Scientist: The surface this nanobody covers is a stretch of strands and neighbouring loops on Oxidation resistance protein 1 from Chlamydomonadales, with aromatic side chains flanked by glutamates.

The target sequence, possibly one domain of the protein, is MRFVGEPSVILNDLQMRALASAVPPLERMKDWVLSYSTAKHGISLQTLYRRAVGGMPTILLVRDFGGFVFGCFTPDSWRVAPRYYGSGETFVFQLEPHRVAYPWRSMSKTKNDLFQYGTPECLAVGGVGHFAIWLDAELLSGSSGICGTFGSPCLANGEEFRVQHLEVWQTTQ

The starting nanobody is DVQLVESGGGLVQPGGSLRLSCAASESISSWPAVAWYRQGPGEQRELVAVITKRGKTSYADSVKGRFTISRDNAKNMVYLLMSNLRPEDTAVYYCNRLGLEPWGQGTQVTVSS

In silico complex, binder last:
């Protein structure tokens, strides 16, 4: 798996290798390009939607001001929608301080197939108990907690976090 | 589990107004977002209005300019003020933490002459 054209401002080499090992093999074989970065394109969810339109699969990366690095792999593009969408290949992960991937808990007794959700004012991943990742419209702050979709803990520095850097990567196909 | 209780629905004539209320069983001040949804007969539940913790709002196109969502963190209440109601606004209305389980029973709004 190669991030091409420019380096991530979020990932180091160890974190990149950990992420690559969790990505599905067919997608790992592809080149990935940066579609959106808060460091380059401004701090706006609307800009994220515009730049990421139609691009899939995606990797969304966050570094918070506590130095935690986390994100998600999504087989679907980011968009505004009336309900949760996406598929069971969606997963969330932490890359700092631990390197752990949390796939969909498909064996849950409670319905939990709530993957991606987007409104003009926020973006979310996971929907049981708490969002695994929630981000505001300015991409300045977010929330993470124990999420039954993925069996994931809080991925961030705390349940409320501030975004230092955010990136969206997608394949060149 | 968090409990959400919707109220304030009823029968209203076209052009009328209603205010829906939603009482939460816990403090809502830390909730990053809360929303109103509605479900018409034989339809899927659809997003109507969102309010974030910071007070930013958004609305479905079908209700823009007619509906206003608000939250009162001190009272643990969420409101939907509905104005200039139309027959197509007839639905069961739910408040919710932006799609998280569980859902309340909802409150019926019927717009009919």
């Amino acid at each position: 798996m190669r991030f091409v054209g420019e380096p991530s401002v979020i990932l180091n080499d160890l974190q990149m290798r950990a992420l690559a090992s969790a990505v599905p093999p067919l997608e790992r074989m592809k080149d990935w390009v940066l579609s959106y970065s808060t460091a380059k394109h401004g701090i706006s969810l609307q800009t994220l939607y515009r730049r990421a339109v139609g691009g899939m699969p995606t990797i969304l990366l966050v570094r918070d001001f506590g130095g935690f690095v986390f994100g998600c792999f999504t087989p679907d593009s980011w968009r505004v929608a009336p309900r949760y969408y996406g598929s069971g290949e969606t997963f969330v992960f932490q890359l700092e301080p631990h390197r752990v991937a949390y796939p969909w808990r498909s064996m849950s007794k409670t319905k939990n197939d709530l993957f991606q959700y987007g409104t003009p004012e926020c973006l979310a991943v996971g929907g049981v108990g708490h969002f695994a990742i929630w981000l505001d419209a300015e991409l300045l702050s977010g929330s993470s907690g124990i999420c039954g979709t993925f069996g994931s803990p809080c991925l961030a520095n705390g349940e409320e976090f501030r975004v230092q850097h955010l990136e969206v990567w997608q394949t060149t196909q | 589990d968090v409990q959400l209780v919707e109220s304030g629905g009823g029968l209203v004539q076209p052009g009328g107004s209603l205010r829906l209320s939603c009482a939460a069983s816990e403090s809502i001040s830390s909730w990053p977002a809360v929303a109103w949804y509605r479900q018409g007969p034989g339809e899927q539940r659809e997003l109507v209005a969102v309010i974030t913790k910071r007070g930013k709002t958004s609305y479905a196109d079908s209700v823009k300019g007619r509906f206003t969502i608000s939250r009162d963190n001190a009272k643990n209440m969420v409101y939907l003020l509905m104005s200039n109601l139309r027959p197509e606004d007839t639905a069961v209305y739910y408040c919710n933490r932006l799609g998280l389980e569980p859902w309340g029973q909802g409150t019926q709004v019927t717009v009919s002459s």

Numbering runs sequentially along each chain and follows no antibody scheme. How does the binder sit at first?

Colleague: The structures and binding effects here are all computed estimates, plausible perhaps, but unmeasured. The binder's Pro32, Leu98 and Leu100 gather around the target's Phe131. In CDR2, Lys53 forms a salt bridge with the target's Glu160, while Arg54 and Lys56 pair with its Glu138. Framework residues Tyr37 and Gln44 hydrogen-bond to the target's Tyr117 and Arg83, respectively.

Scientist: The first round is p.Thr57Tyr in CDR2, where the threonine only grazes the target's Glu121. What happens?

Colleague: The modelled interface is essentially unchanged, so the starting design remains the running best. Tyrosine also just brushes Glu121, which suggests that the extra bulk finds little to engage.

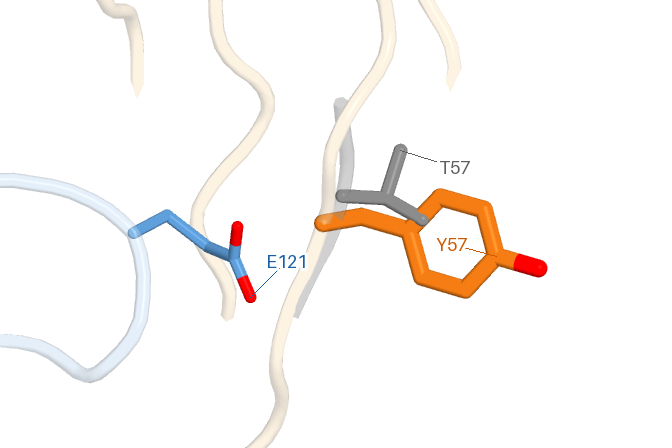
The substitution p.Thr57Tyr beside Glu121, with the old side chain gray, the new one orange and target residues blue. Dashes in these pictures mark polar contacts in a single prediction; the description keeps to bonds found in a majority of the models.

Scientist: In CDR3, Leu98 rests against the target's Tyr117, Cys122 and Phe131. How does p.Leu98Tyr fare?

Colleague: It scores below the running best, and leucine stays. The variant cannot be placed reliably, so its contacts are unknown. A long, flat ring with a polar tip may fit poorly where leucine's compact fork sits.

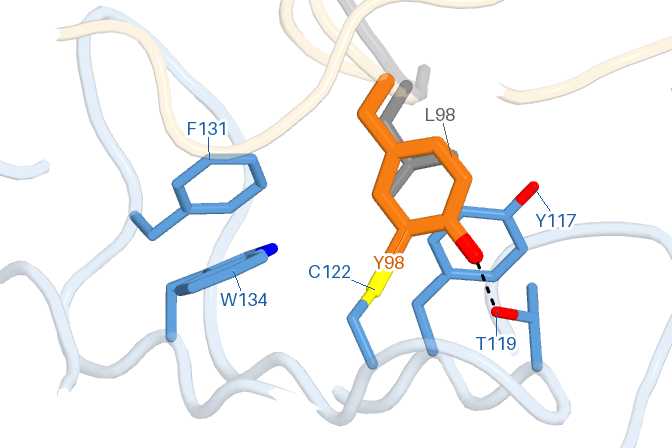
The substitution p.Leu98Tyr with target residues Tyr117, Cys122 and Phe131.

Scientist: What about p.Ser30Asp in CDR1? That serine makes only glancing contact with the target's Glu160.

Colleague: That is a predicted loss, and it is dropped. No dependable binding geometry emerges, but repulsion between the new carboxylate and Glu160 is a reasonable guess.

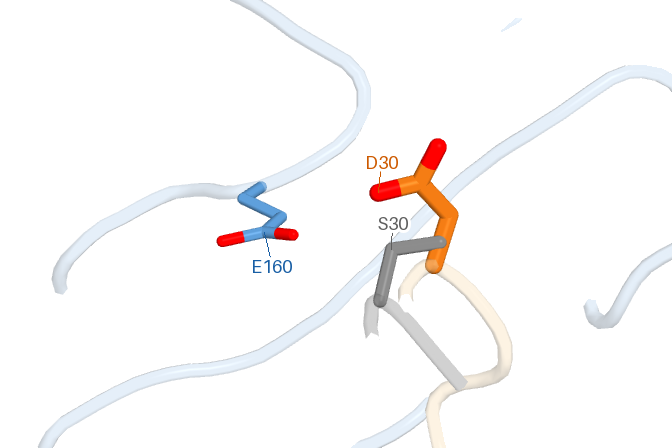
The substitution p.Ser30Asp near the target's Glu160.

Scientist: The same Glu160 forms the salt bridge with Lys53 in CDR2. What does p.Lys53Trp do?

Colleague: The modelled interface improves, and this becomes the running best. Tryptophan lies across the target's Trp134, Gly142, Ser143 and Glu160. Elsewhere, the binder's Ala33 meets Trp134, and its Glu101 gains a backbone-to-backbone hydrogen bond with the target's Gly127. Glycine and serine leave room for a broad ring, and covering that surface probably outweighs an ion pair that must compete with water.

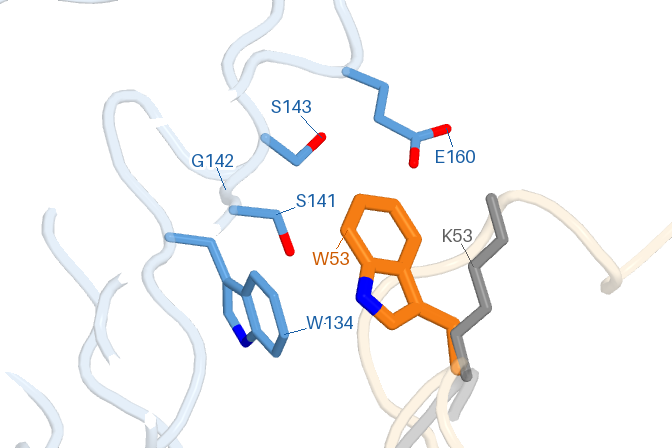
The substitution p.Lys53Trp with target residues Trp134, Gly142, Ser143 and Glu160.

Scientist: Back in CDR3, Leu100 nestles against the target's Gly127, His130 and Phe131. What follows from p.Leu100Pro?

Colleague: Predicted affinity is far lower, so Leu100 is retained. The binder's placement becomes uncertain. Proline has less reach, lacks a backbone NH and restricts the loop's shape, any of which could disturb the fit.

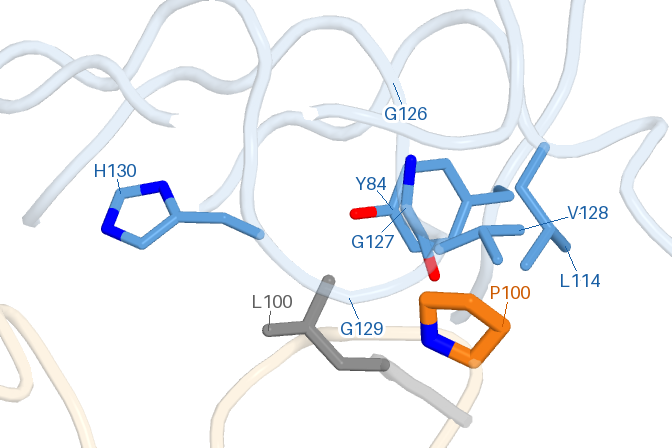
The substitution p.Leu100Pro, laid onto the earlier design's pose, with target residues Gly127, Gly129 and His130.

Scientist: The next round combines p.Val50Leu + p.Lys56Arg in CDR2. Val50 hardly reaches the target's Thr119, while Lys56 leans on its Glu121 and pairs with its Glu138. What is the result?

Colleague: Together they give a predicted gain, and both enter the running best. Leu50 contacts Thr119 and Glu121. Arg56 keeps the lysine's contacts and adds a salt bridge to Glu121. Meanwhile, the binder's Leu47 loses touch with the target's Pro82, and the Glu101 hydrogen bond disappears. Leucine's longer reach and arginine's broad charged group could each help, but this round cannot apportion the credit.

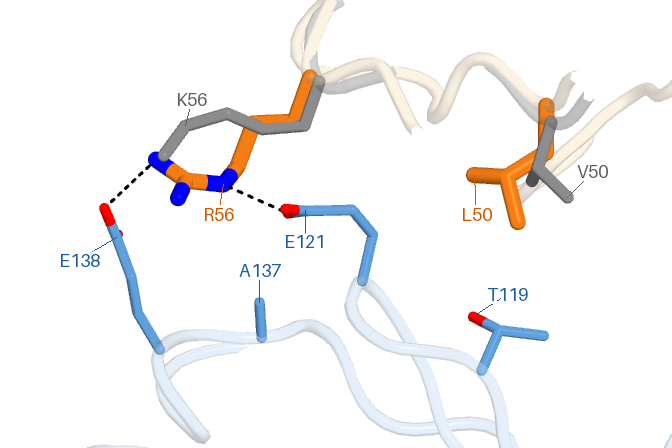
The substitutions p.Val50Leu + p.Lys56Arg with target residues Thr119, Glu121 and Glu138.

Scientist: The binder's Leu98 now sits against the target's Tyr117 and Phe131. How does p.Leu98Arg compare?

Colleague: It scores far below the running best and is discarded. There is no trustworthy pose to inspect. Like tyrosine, arginine is longer and more polar than leucine, and its charge would presumably be costly to bury here.

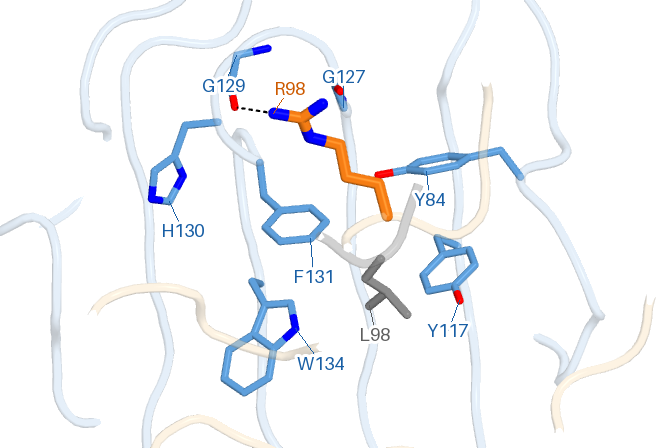
The substitution p.Leu98Arg with target residues Tyr117, Phe131 and Trp134.

Scientist: Ser58 in CDR2 touches the target's Glu121. What comes of p.Ser58Tyr?

Colleague: Predicted affinity is about the same, so serine stays. Tyrosine contacts the target's Pro120 as well as Glu121. The binder's Glu101 meets the target's Leu114 and regains its bond to Gly127, while the binder's Thr52 leaves Trp134. The ring seems to be accommodated, but fresh contacts need not add up to a benefit.

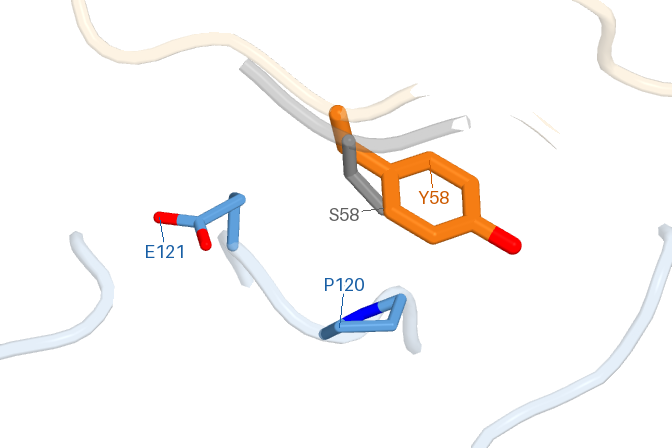
The substitution p.Ser58Tyr beside the target's Pro120 and Glu121.

Scientist: And p.Leu98Ile, again replacing the leucine that meets the target's Tyr117 and Phe131?

Colleague: The modelled interface deteriorates, and leucine is kept. Isoleucine reaches both rings, but CDR2 loses contacts: Thr52 with the target's Trp134, Trp53 with Ser143, and Ser58 with Glu121. Branching nearer the backbone may shift how the binder sits. Taken with tyrosine and arginine, this suggests that the site favors leucine's particular shape as well as its hydrophobicity.

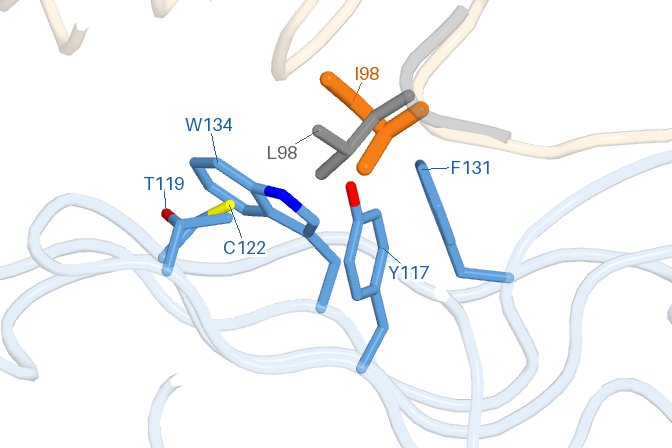
The substitution p.Leu98Ile with target residues Tyr117, Cys122 and Phe131.

Scientist: Val34 in CDR1 has no persistent contact with the target. What is the effect of p.Val34Met?

Colleague: The variant scores above the running best and replaces it. Methionine makes no lasting target contact either. However, the binder's Trp31 now lies against the target's His130 and Phe131, and Leu47 forms a backbone-to-backbone hydrogen bond with Pro82. Altered packing within the nanobody might reposition those residues, though the contacts do not establish how.

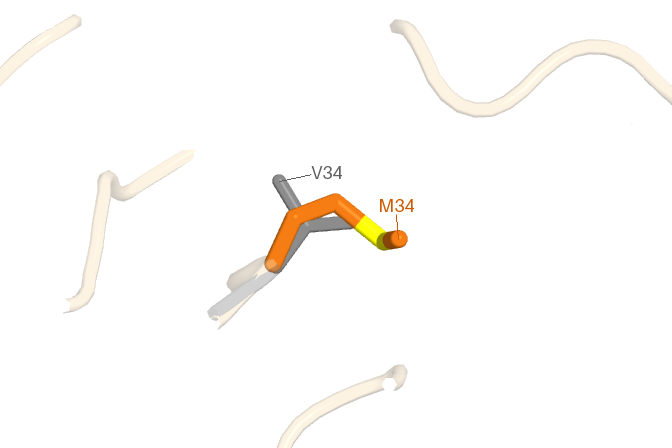
The substitution p.Val34Met, with no target residue close enough to be drawn.

Scientist: Then p.Trp31Phe replaces that CDR1 tryptophan against His130 and Phe131. How does it do?

Colleague: It brings a predicted loss, so tryptophan remains. Phenylalanine touches the same target residues. The binder's Ala33 gains contact with Trp134, while its Ser58 loses contact with Pro120. The smaller ring may cover less surface, but the contacts alone do not explain the drop.

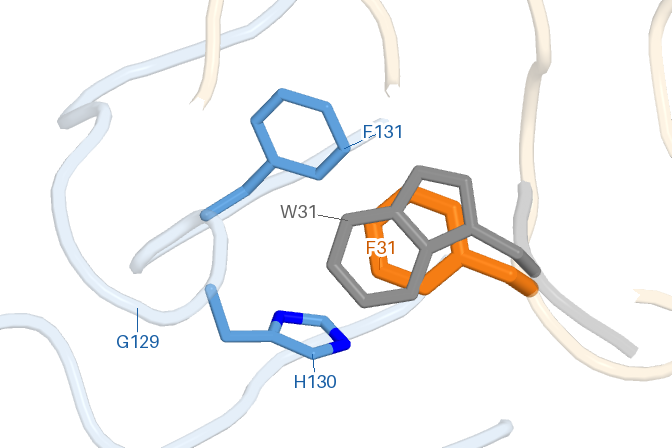
The substitution p.Trp31Phe with the target's Gly129, His130 and Phe131.

Scientist: In CDR2, Leu50 lies against the target's Thr119 and Glu121. What happens with p.Leu50Gly?

Colleague: The modelled interface deteriorates sharply, and Leu50 stays. Glycine keeps no consistent target contact. Removing the side chain probably leaves a gap and loosens the backbone. This supports having an aliphatic side chain here, although it does not isolate leucine's advantage over valine.

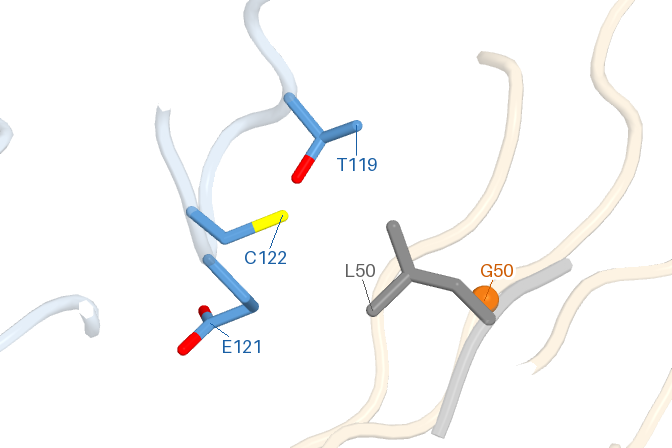
The substitution p.Leu50Gly with target residues Thr119, Glu121 and Cys122.

Scientist: Now take p.Pro32Ile + p.Arg56Lys. Pro32 in CDR1 sits against the target's Phe131 and Trp134, and Arg56 forms salt bridges with its Glu121 and Glu138. What is the outcome?

Colleague: The predicted loss is large, and neither substitution is carried forward. The pose is too uncertain to give contacts. Lysine was compatible with the earlier interface, which casts suspicion on replacing the rigid proline, but the effects cannot be separated here.

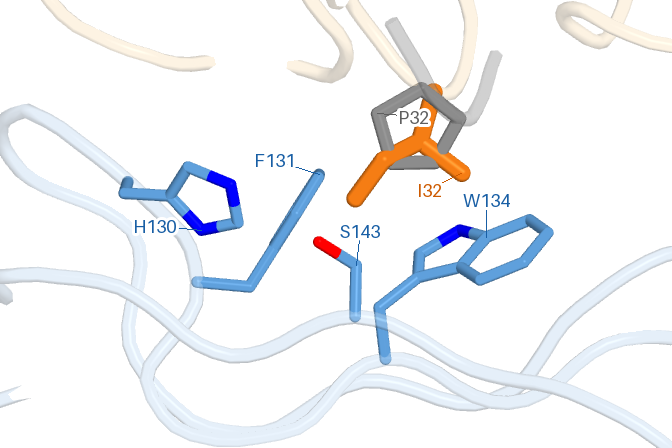
The p.Pro32Ile substitution from this pair, with target residues His130, Phe131 and Trp134.

Scientist: In the running best, Ser58 now touches the target's Pro120. What about p.Ser58Asp?

Colleague: Predicted affinity falls steeply, so serine is retained. No convincing arrangement of the complex emerges. Since the much larger tyrosine was tolerated, charge is a likelier cause than size, with the target's Glu121 close by.

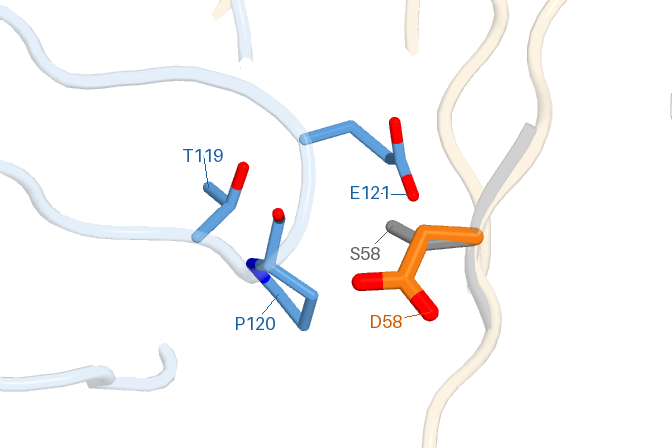
The substitution p.Ser58Asp, laid onto the earlier design's pose, with target residues Thr119, Pro120 and Glu121.

Scientist: How does p.Pro32Phe fare, replacing the proline that meets the target's Phe131 and Trp134?

Colleague: It scores far below the running best and is set aside, again without a reliable pose. This time position 32 changes alone. Proline probably both shapes CDR1 and fits compactly against the aromatic rings, which would also be consistent with the result for the pair containing isoleucine.

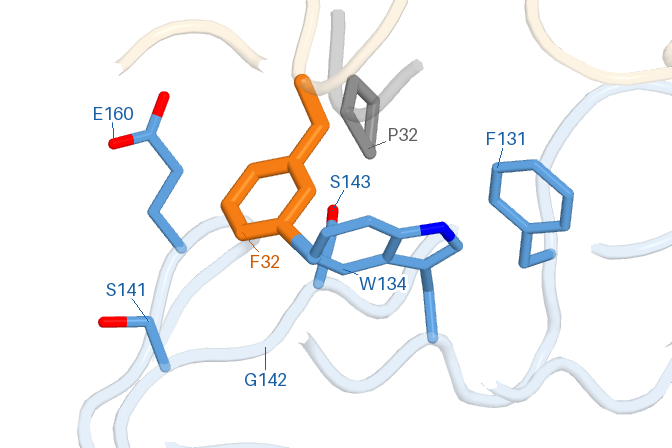
The substitution p.Pro32Phe with target residues Phe131, Trp134 and Ser143.

Scientist: Which design comes out best overall?

Colleague: The one carrying p.Val34Met + p.Val50Leu + p.Lys53Trp + p.Lys56Arg. It scores far above the start, and its interface is predicted with confidence.

Its sequence is DVQLVESGGGLVQPGGSLRLSCAASESISSWPAMAWYRQGPGEQRELVALITWRGRTSYADSVKGRFTISRDNAKNMVYLLMSNLRPEDTAVYYCNRLGLEPWGQGTQVTVSS

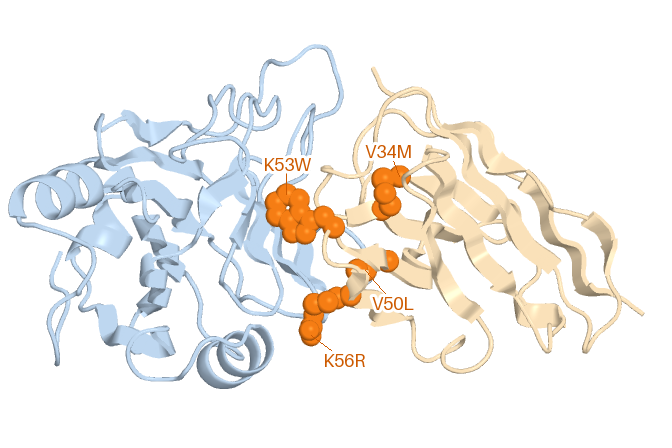
The whole final complex, with the target pale blue, the binder pale orange and side chains that differ from the start as orange spheres.

Scientist: So what does this target want from a binder?

Colleague: The predictions favor closely fitted nonpolar side chains over the target's Tyr117, His130, Phe131 and Trp134. On the binder, that means a broad tryptophan at 31, a compact proline at 32 and leucines at 98 and 100. Another tryptophan at 53 covers the patch around the target's Gly142 and Ser143. Leu50 against Thr119, together with Arg56 bridging Glu121 and Glu138, suits the acidic flank, and Met34 seems to help indirectly.

The framework contributes hydrogen bonds from Tyr37 to the target's Tyr117, from Gln44 and Arg45 to its Arg83, and from Leu47 to its Pro82, though none of those binder positions was varied.

Tyrosine at binder position 57 or 58 brings no clear predicted benefit. The predictions argue against aspartate at 30 or 58 near the target's glutamates, glycine at 50, proline at 100, a smaller ring at 31, and replacing Pro32 or Leu98, even with another hydrophobic residue.